An aspartate on a surface loop stands out in this site on cobalt-precorrin-5A hydrolase from Methanosarcinales, because it places a negative charge among the largely nonpolar side chains of the neighbouring helices. The binder is a 78-residue minibinder that meets the site with two helices. All structures and outcomes described here are computed, and none has been tested experimentally.

Target sequence: MIVGIGARRGVTKQEVIDAVSVCLSDLNLSLTDVDSFASSVLKADEAGLIEAVAELGKSIQFLPDDVLNETVPESESQAERFGLKGVAEPAALALSIHKKLISKKKVYGRVTIAVAE

Starting binder sequence: SEEDKEELIKKIIRNINYIVNARNSIVSATQSLIKLIRSGKASEEQIERYIRVIRNLIKRYREGRRELIRLLRKLASQ

Computed backbone of the complex, before any changes:
């Protein structure tokens, strides 16, 4: 499964780890179910995000806006039509095999998470 | 010790991955910014976000290169 992740600027490593832990627990999933993380290239400079994913033993891919805008499921989410907001769902879908959301985006403090397969 | 060397080697590999990630992200962010500017639809706020990200990535890339050399020298001294 692919974990799509967004965060406010200055997010800490621990905030990201805690958010991922809660999200996976809520879905009855473990880290072994996670193939990789995905986010926006605009988050590529967030040290907390990079360090958290590395500590979890996973990789993260940072996707450009044109890819993220193309992968937004307009038929499934009308509030996100322009694709300039919300990173978690399109990032998860872009790397997923089946293009299916297991979890729509949810907010965990300063972190936003969606899961796709 | 062999254990200390193995931990240092792991740090070096992790550091290389950080350097590669930063370099690839600089390329991707720059290409995205160029496309945005060419579109004629770029707001000043959007442009500034990209520039901030690219600047921070260049700083991390430079720091990563310095750390790599430091770690290699440390390994050679053991």
């Amino acid at each position: 499964m692919i974990v799509g992740i967004g965060a406010r600027r200055g997010v800490t490593k621990q905030e990201v780890i805690d958010a991922v832990s809660v999200c996976l627990s809520d879905l009855n999933l473990s880290l072994t179910d996670v193939d990789s993380f995905a986010s926006s290239v605009l988050k590529a400079d967030e040290a907390g995000l990079i360090e958290a994913v590395a500590e979890l033993g996973k990789s993260i891919q940072f996707l450009p806006d044109d890819v993220l805008n193309e992968t937004v499921p307009e038929s499934e989410s009308q509030a996100e039509r322009f694709g300039l907001k919300g990173v978690a769902e399109p990032a998860a879908l872009a790397l997923s095999i089946h293009k299916k959301l297991i979890s729509k985006k949810k907010v965990y403090g300063r972190v936003t998470i969606a899961v796709a397969e | 010790s062999e254990e200390d060397k193995e931990e240092l080697i792991k740090k070096i590999i992790r550091n290389i991955n950080y350097i590669v990630n930063a370099r690839n992200s600089i390329v991707s962010a720059t290409q995205s910014l160029i496309k945005l500017i060419r579109s004629g639809k770029a707001s000043e706020e959007q442009i500034e976000r990209y520039i901030r990200v690219i600047r921070n990535l260049i700083k991390r890339y430079r720091e990563g290169r310095r750390e790599l050399i430091r770690l290699l020298r440390k390994l050679a001294s053991q």

That aspartate is the target's D45. From helix 2 of the starting binder, N56 hydrogen-bonds to it, while V53 and L57 lie against it. The binder's R49 and Y50 cover target L42, and its R60 rests on target A47. From helix 1, Y18 meets target I50 and K35 forms a salt bridge with target D66. Each mutant is compared with the parent sequence, meaning the best design up to that point.

## Mutant 1: R52D+N56K

The R52D+N56K mutant is predicted to be a worse binder than the parent sequence. On paper both helix 2 mutations look favourable: one replaces an arginine lying near the like-charged target R9, and the other offers target D45 a positive partner. Yet no reliable complex emerges. Lysine may be too long to reproduce the hydrogen bond from N56, although either mutation could be responsible.

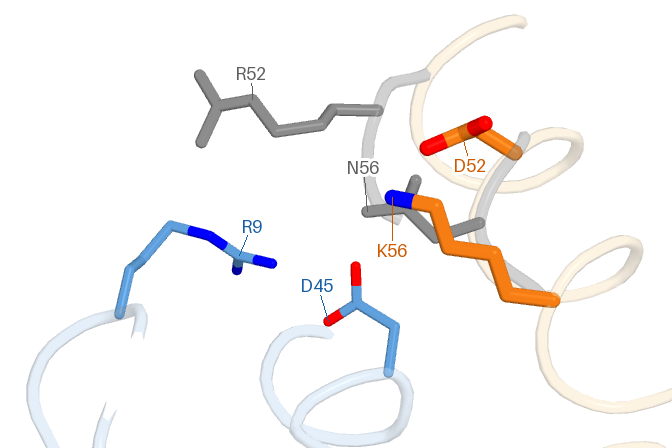
R52D+N56K beside target R9 and D45, with old side chains in gray, new ones in orange and target residues in blue. Only one of the repeated predictions is pictured each time, with dashes for its possible hydrogen bonds; the discussion ignores those that don't recur across predictions.

## Mutant 2: A29L+N56Q

The A29L+N56Q mutant shows poorer predicted binding. In the parent, A29 of helix 1 only grazes target V41, and N56 hydrogen-bonds to target D45. The mutant cannot be placed with confidence. Leucine may crowd the interface, or glutamine's extra methylene may carry the amide past its partner.

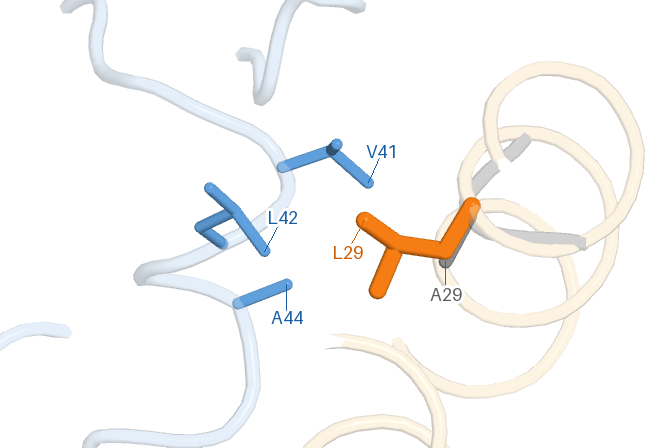
A29L near target V41, L42 and A44, with the mutant laid onto the parent's pose.

## Mutant 3: A29M+S32N

The binder with A29M+S32N should bind less avidly than the parent sequence. Both original helix 1 residues are small and make only glancing contact, A29 with target V41 and S32 with target V41, P64 and D65. Enlarging them together leaves the binding mode uncertain, which suggests that light contact need not mean there is much room to fill.

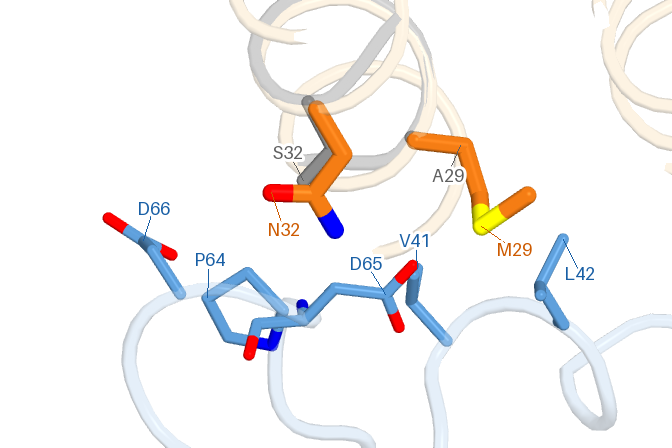
A29M+S32N, laid onto the parent's pose, near target V41, L42, P64, D65 and D66.

## Mutant 4: S28N+L57Y

Following S28N+L57Y, the binder is expected to hold the target less tightly. In the parent, S28 of helix 1 brushes target V41, F62 and P64, while L57 of helix 2 sits against target A44 and D45. No dependable arrangement is found for the mutant. A rigid tyrosine ring may fit poorly where leucine sat, but the asparagine is also larger than the residue it replaces.

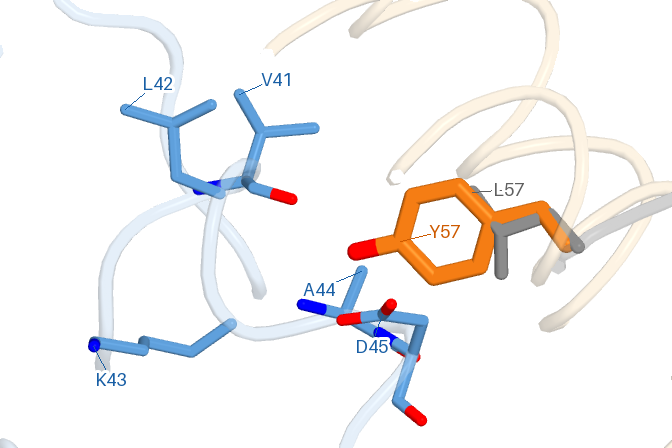
L57Y, laid onto the parent's pose, beside target V41, L42, K43, A44 and D45.

## Mutant 5: Y50N+R60I

For Y50N+R60I, the prediction is weaker binding. The binder's Y50 covers target L42 and hydrogen-bonds to target D65, and its R60 reaches target A47. Both helix 2 replacements are shorter and may fall short of these partners, though the modelled complex is too uncertain to show this.

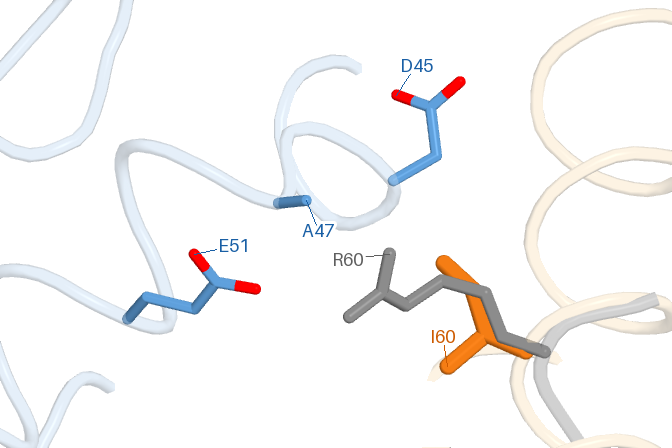
R60I, laid onto the parent's pose, near target D45, A47 and E51.

## Mutant 6: S25A+R60Y

The S25A+R60Y mutant is predicted to be a far better binder than the parent sequence. On helix 1, S25 only skimmed target V41, A44 and F62, whereas alanine settles against F62, a natural partner for a methyl group. On helix 2, tyrosine keeps the arginine's contact with target A47, adds contact with target D45 and hydrogen-bonds to that residue's backbone.

Helix 1 also engages more widely: R14 meets target E55, N17 meets target A54, and N21 hydrogen-bonds to the backbone of target K58. The binder's R52 is no longer close to target R9, and its Y50 loses the bond to target D65. The gain cannot be divided between the two mutations, and both enter the parent sequence.

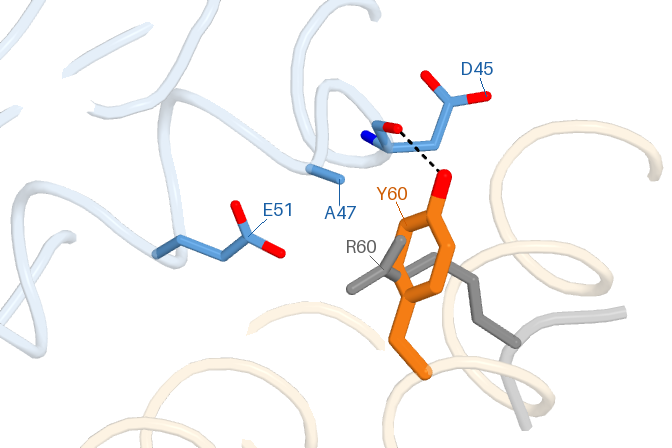
R60Y beside target D45, A47 and E51.

## Mutant 7: L57N+Y60H

The L57N+Y60H mutant shows much poorer predicted binding. The binder's N57 trades leucine's close fit against target A44 and D45 for a hydrogen bond to the A44 backbone. Its H60 loses tyrosine's hold on target D45 and only just reaches target A47. The unchanged N56 also lets go of D45. New contacts from helix 1 to target G57, S59 and I60 apparently cannot make up for this loosening around the aspartate.

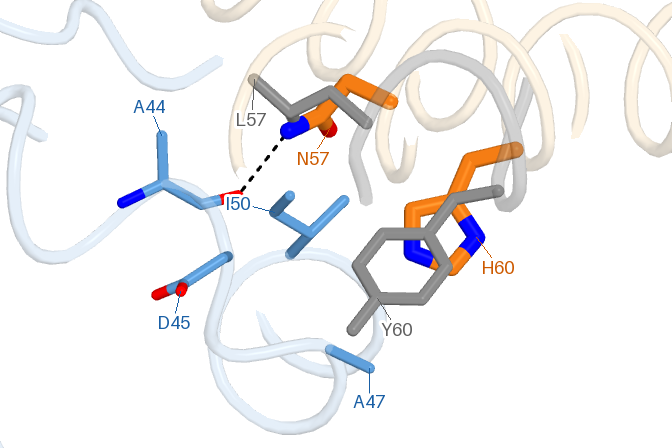
L57N+Y60H beside target A44, D45, A47 and I50.

## Mutant 8: Y18R+Y60R

The binder with Y18R+Y60R should bind far less avidly than the parent sequence. The parent's Y18 lies across target I50, E51 and A54, and its Y60 across target D45 and A47. With arginines in their place, no credible complex is obtained. Despite the nearby acidic residues, broad rings seem to serve these patches better than flexible, charged chains.

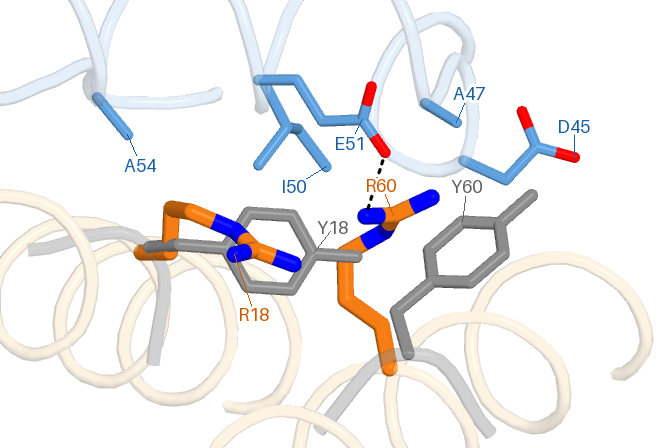
Y18R+Y60R near target D45, A47, I50, E51 and A54.

## Mutant 9: N21D+A25I

Following N21D+A25I, the binder is expected to hold the target much less tightly. The parent's N21 hydrogen-bonds to the backbone of target K58 and touches target I60. Aspartate, whose charged side chain cannot donate a hydrogen bond, makes no lasting contact. Isoleucine at binder position 25 reaches target A44 as well as F62, but the whole binder shifts, perhaps to accommodate its bulk.

Helix 1 loses contacts with target E51, A54 and E55. The binder's R52 returns to the vicinity of target R9, and its Y50 regains the bond to target D65, which evidently does not ensure a good interface.

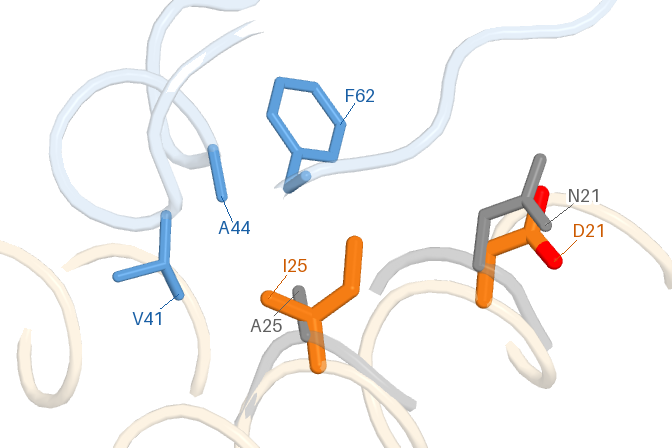
N21D+A25I near target V41, A44 and F62, with the old binder laid onto the new pose.

## Mutant 10: A29V+K35N

For A29V+K35N, the prediction is essentially unchanged binding. Valine at binder position 29 makes fuller contact with target V41 than alanine did. Asparagine at 35 gives up the salt bridge to target D66, and the binder's R49 leaves target L42. These changes may cancel, or each may matter little. Neither mutation is retained.

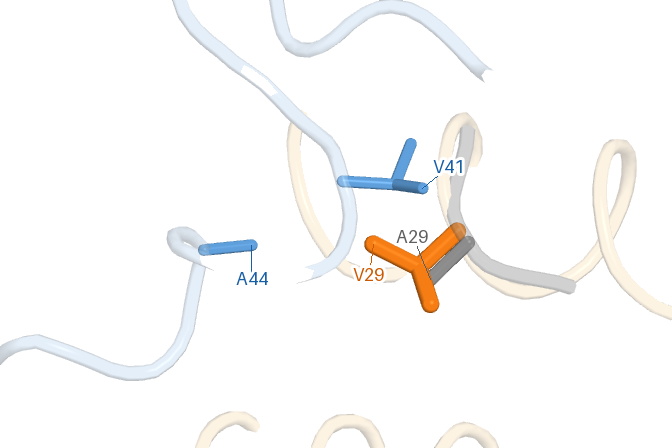
A29V beside target V41 and A44.

## Mutant 11: N21Q+V53I

The N21Q+V53I mutant is predicted to be a better binder than the parent sequence. At binder position 21, the hydrogen bond moves from the backbone of target K58 to that of I60, and the longer glutamine lies along target S59. An amide suits the edge of a strand, where backbone groups are available for pairing.

On helix 2, V53 touched only target D45 in the parent, while isoleucine also reaches the nonpolar target L42. The binder's S32 closes in on target V41 as well. Either mutation could contribute, and both are carried forward.

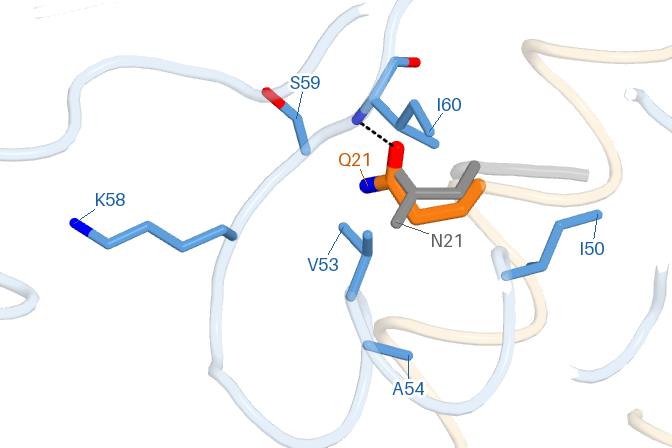
N21Q among target I50, V53, A54, K58, S59 and I60.

## Mutant 12: R14V+Y18F

The R14V+Y18F mutant shows better predicted binding. Both helix 1 positions face a target helix. Arginine touched target E55 without forming a salt bridge, and valine keeps that contact while adding target A54. Phenylalanine meets target I50 and E51 just as tyrosine did, so the hydroxyl appears dispensable. A more nonpolar face plausibly suits this patch, and both mutations join the parent sequence.

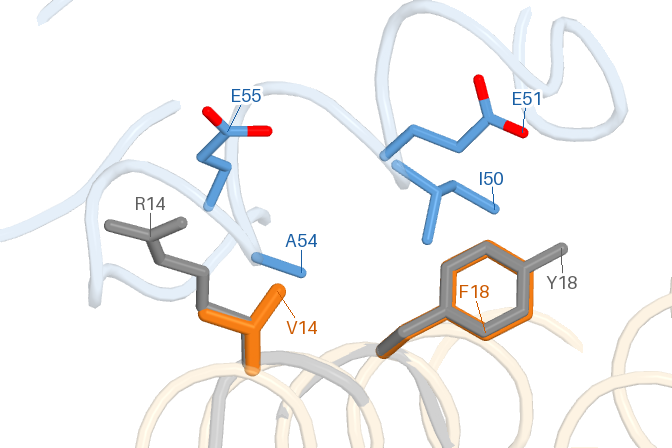
R14V+Y18F against target I50, E51, A54 and E55.

## Mutant 13: V14R+Q21N

The binder with V14R+Q21N should bind less avidly than the parent sequence. Restoring arginine at binder position 14 forfeits the contact with target A54. Restoring asparagine at 21 moves the hydrogen bond from the backbone of target I60 back to that of K58, and the binder's S32 slips from target V41. The result supports V14 and Q21 as a pair, without separating their effects.

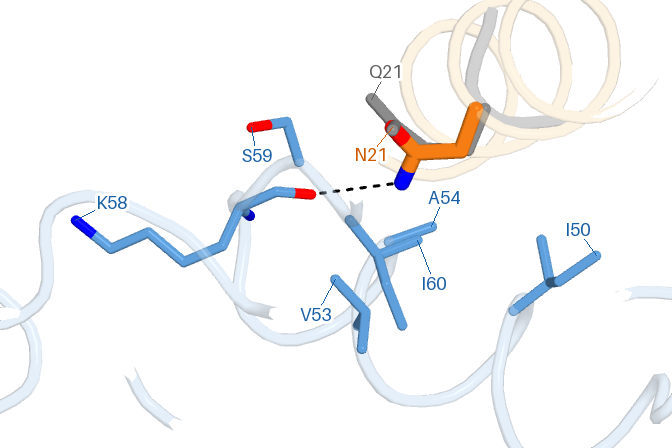
Q21N among target I50, V53, A54, K58, S59 and I60.

## Mutant 14: F18S+Q21K

Following F18S+Q21K, the binder is expected to hold the target much less tightly. Serine removes the ring that covers target I50 and E51, and lysine replaces the amide bonded to the backbone of target I60. The mutant has no well-defined placement, possibly because two neighbouring supports of helix 1 are altered at once.

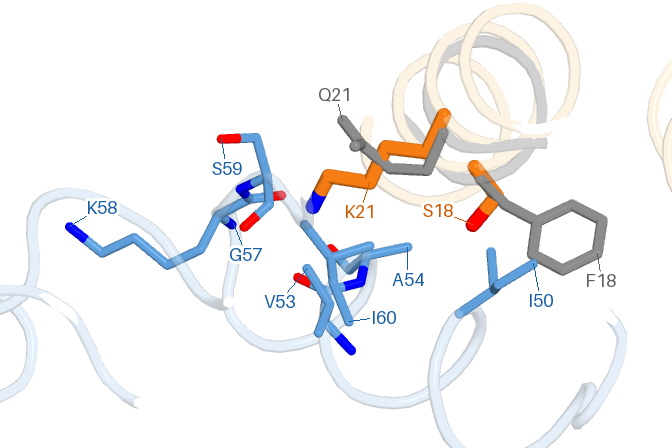
F18S+Q21K, laid onto the parent's pose, near target I50, V53, A54, G57, K58, S59 and I60.

## Mutant 15: N17H+K35F

For N17H+K35F, the prediction is weaker binding. In the current parent, N17 hydrogen-bonds to the backbone of target A54 and K58. Histidine touches target A54 and G57 but forms neither bond. Phenylalanine at binder position 35 reduces the salt bridge with target D66 to a marginal contact. Since mutant 10 lost that bridge with little net effect, position 17 is the likelier cause, though this is an inference.

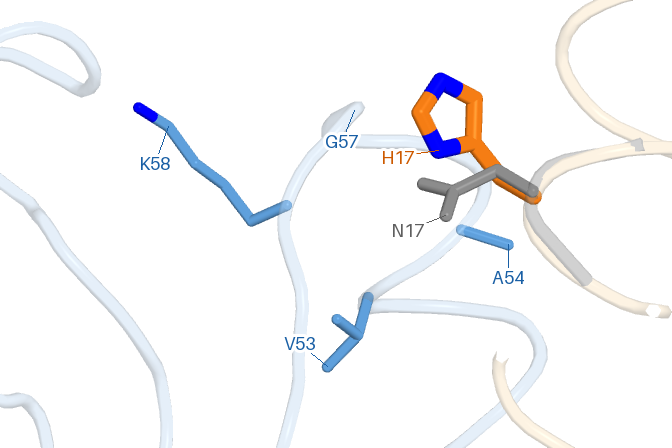
N17H beside target V53, A54, G57 and K58.

## Mutant 16: N17L+R52H

The N17L+R52H mutant is predicted to be a worse binder than the parent sequence. Like histidine, leucine at binder position 17 touches target A54 and G57 without the backbone hydrogen bonds. Position 52 only grazes target D45 with either side chain. The binder's Q21 gains a bond to the backbone of target K58, and its R49 leaves target L42. The loss of the N17 amide, shared with mutant 15, is the simplest explanation.

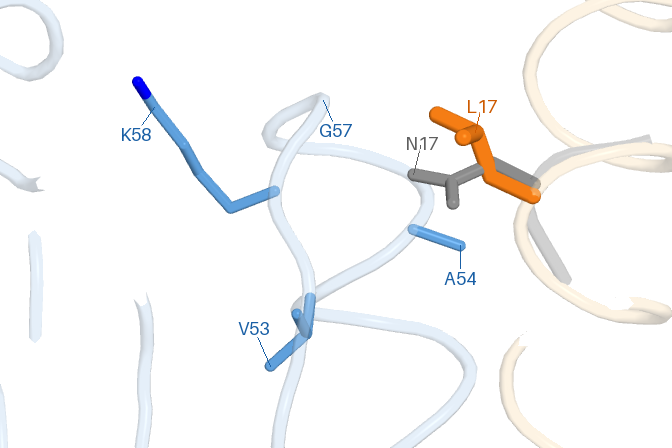
N17L beside target V53, A54, G57 and K58.

## The resulting design

The best design overall is mutant 12, which carries R14V+Y18F+N21Q+S25A+V53I+R60Y. Its interface is modelled with confidence, and it is predicted to bind far better than the starting design.

Final binder sequence: SEEDKEELIKKIIVNINFIVQARNAIVSATQSLIKLIRSGKASEEQIERYIRIIRNLIKYYREGRRELIRLLRKLASQ

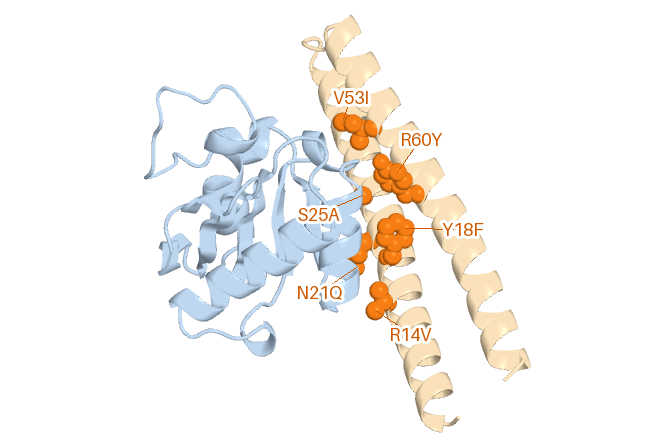
The final complex, with the target in pale blue, the binder in pale orange and the side chains that differ from the start as orange spheres.

Because mutations were always made in pairs, preferences at single positions remain inferences. On binder helix 2, the predictions favour enclosing target D45 with a short amide at 56, leucine at 57 and tyrosine at 60, whose ring also covers target A47. Isoleucine at 53 links this cluster to target L42, where the binder's R49 and Y50 also rest.

On helix 1, they favour valine at 14 against target A54 and E55, an aromatic ring at 18 over target I50 and E51, and alanine at 25 against target F62. Amide side chains, asparagine at 17 and glutamine at 21, suit the target backbone at A54, K58 and I60. The salt bridge from K35 to target D66 appears less critical.

The predictions disfavour mutants that remove the rings at binder positions 18 and 60, replace the amide at 17, put a charge at 21 or 56, or add bulk at 25, 28 or 32. At 29, valine appears tolerated, whereas leucine and methionine occur only in mutants predicted to bind worse. Overall, the modelled site prefers close nonpolar fit and hydrogen bonds to its backbone over added charges aimed at its acidic residues.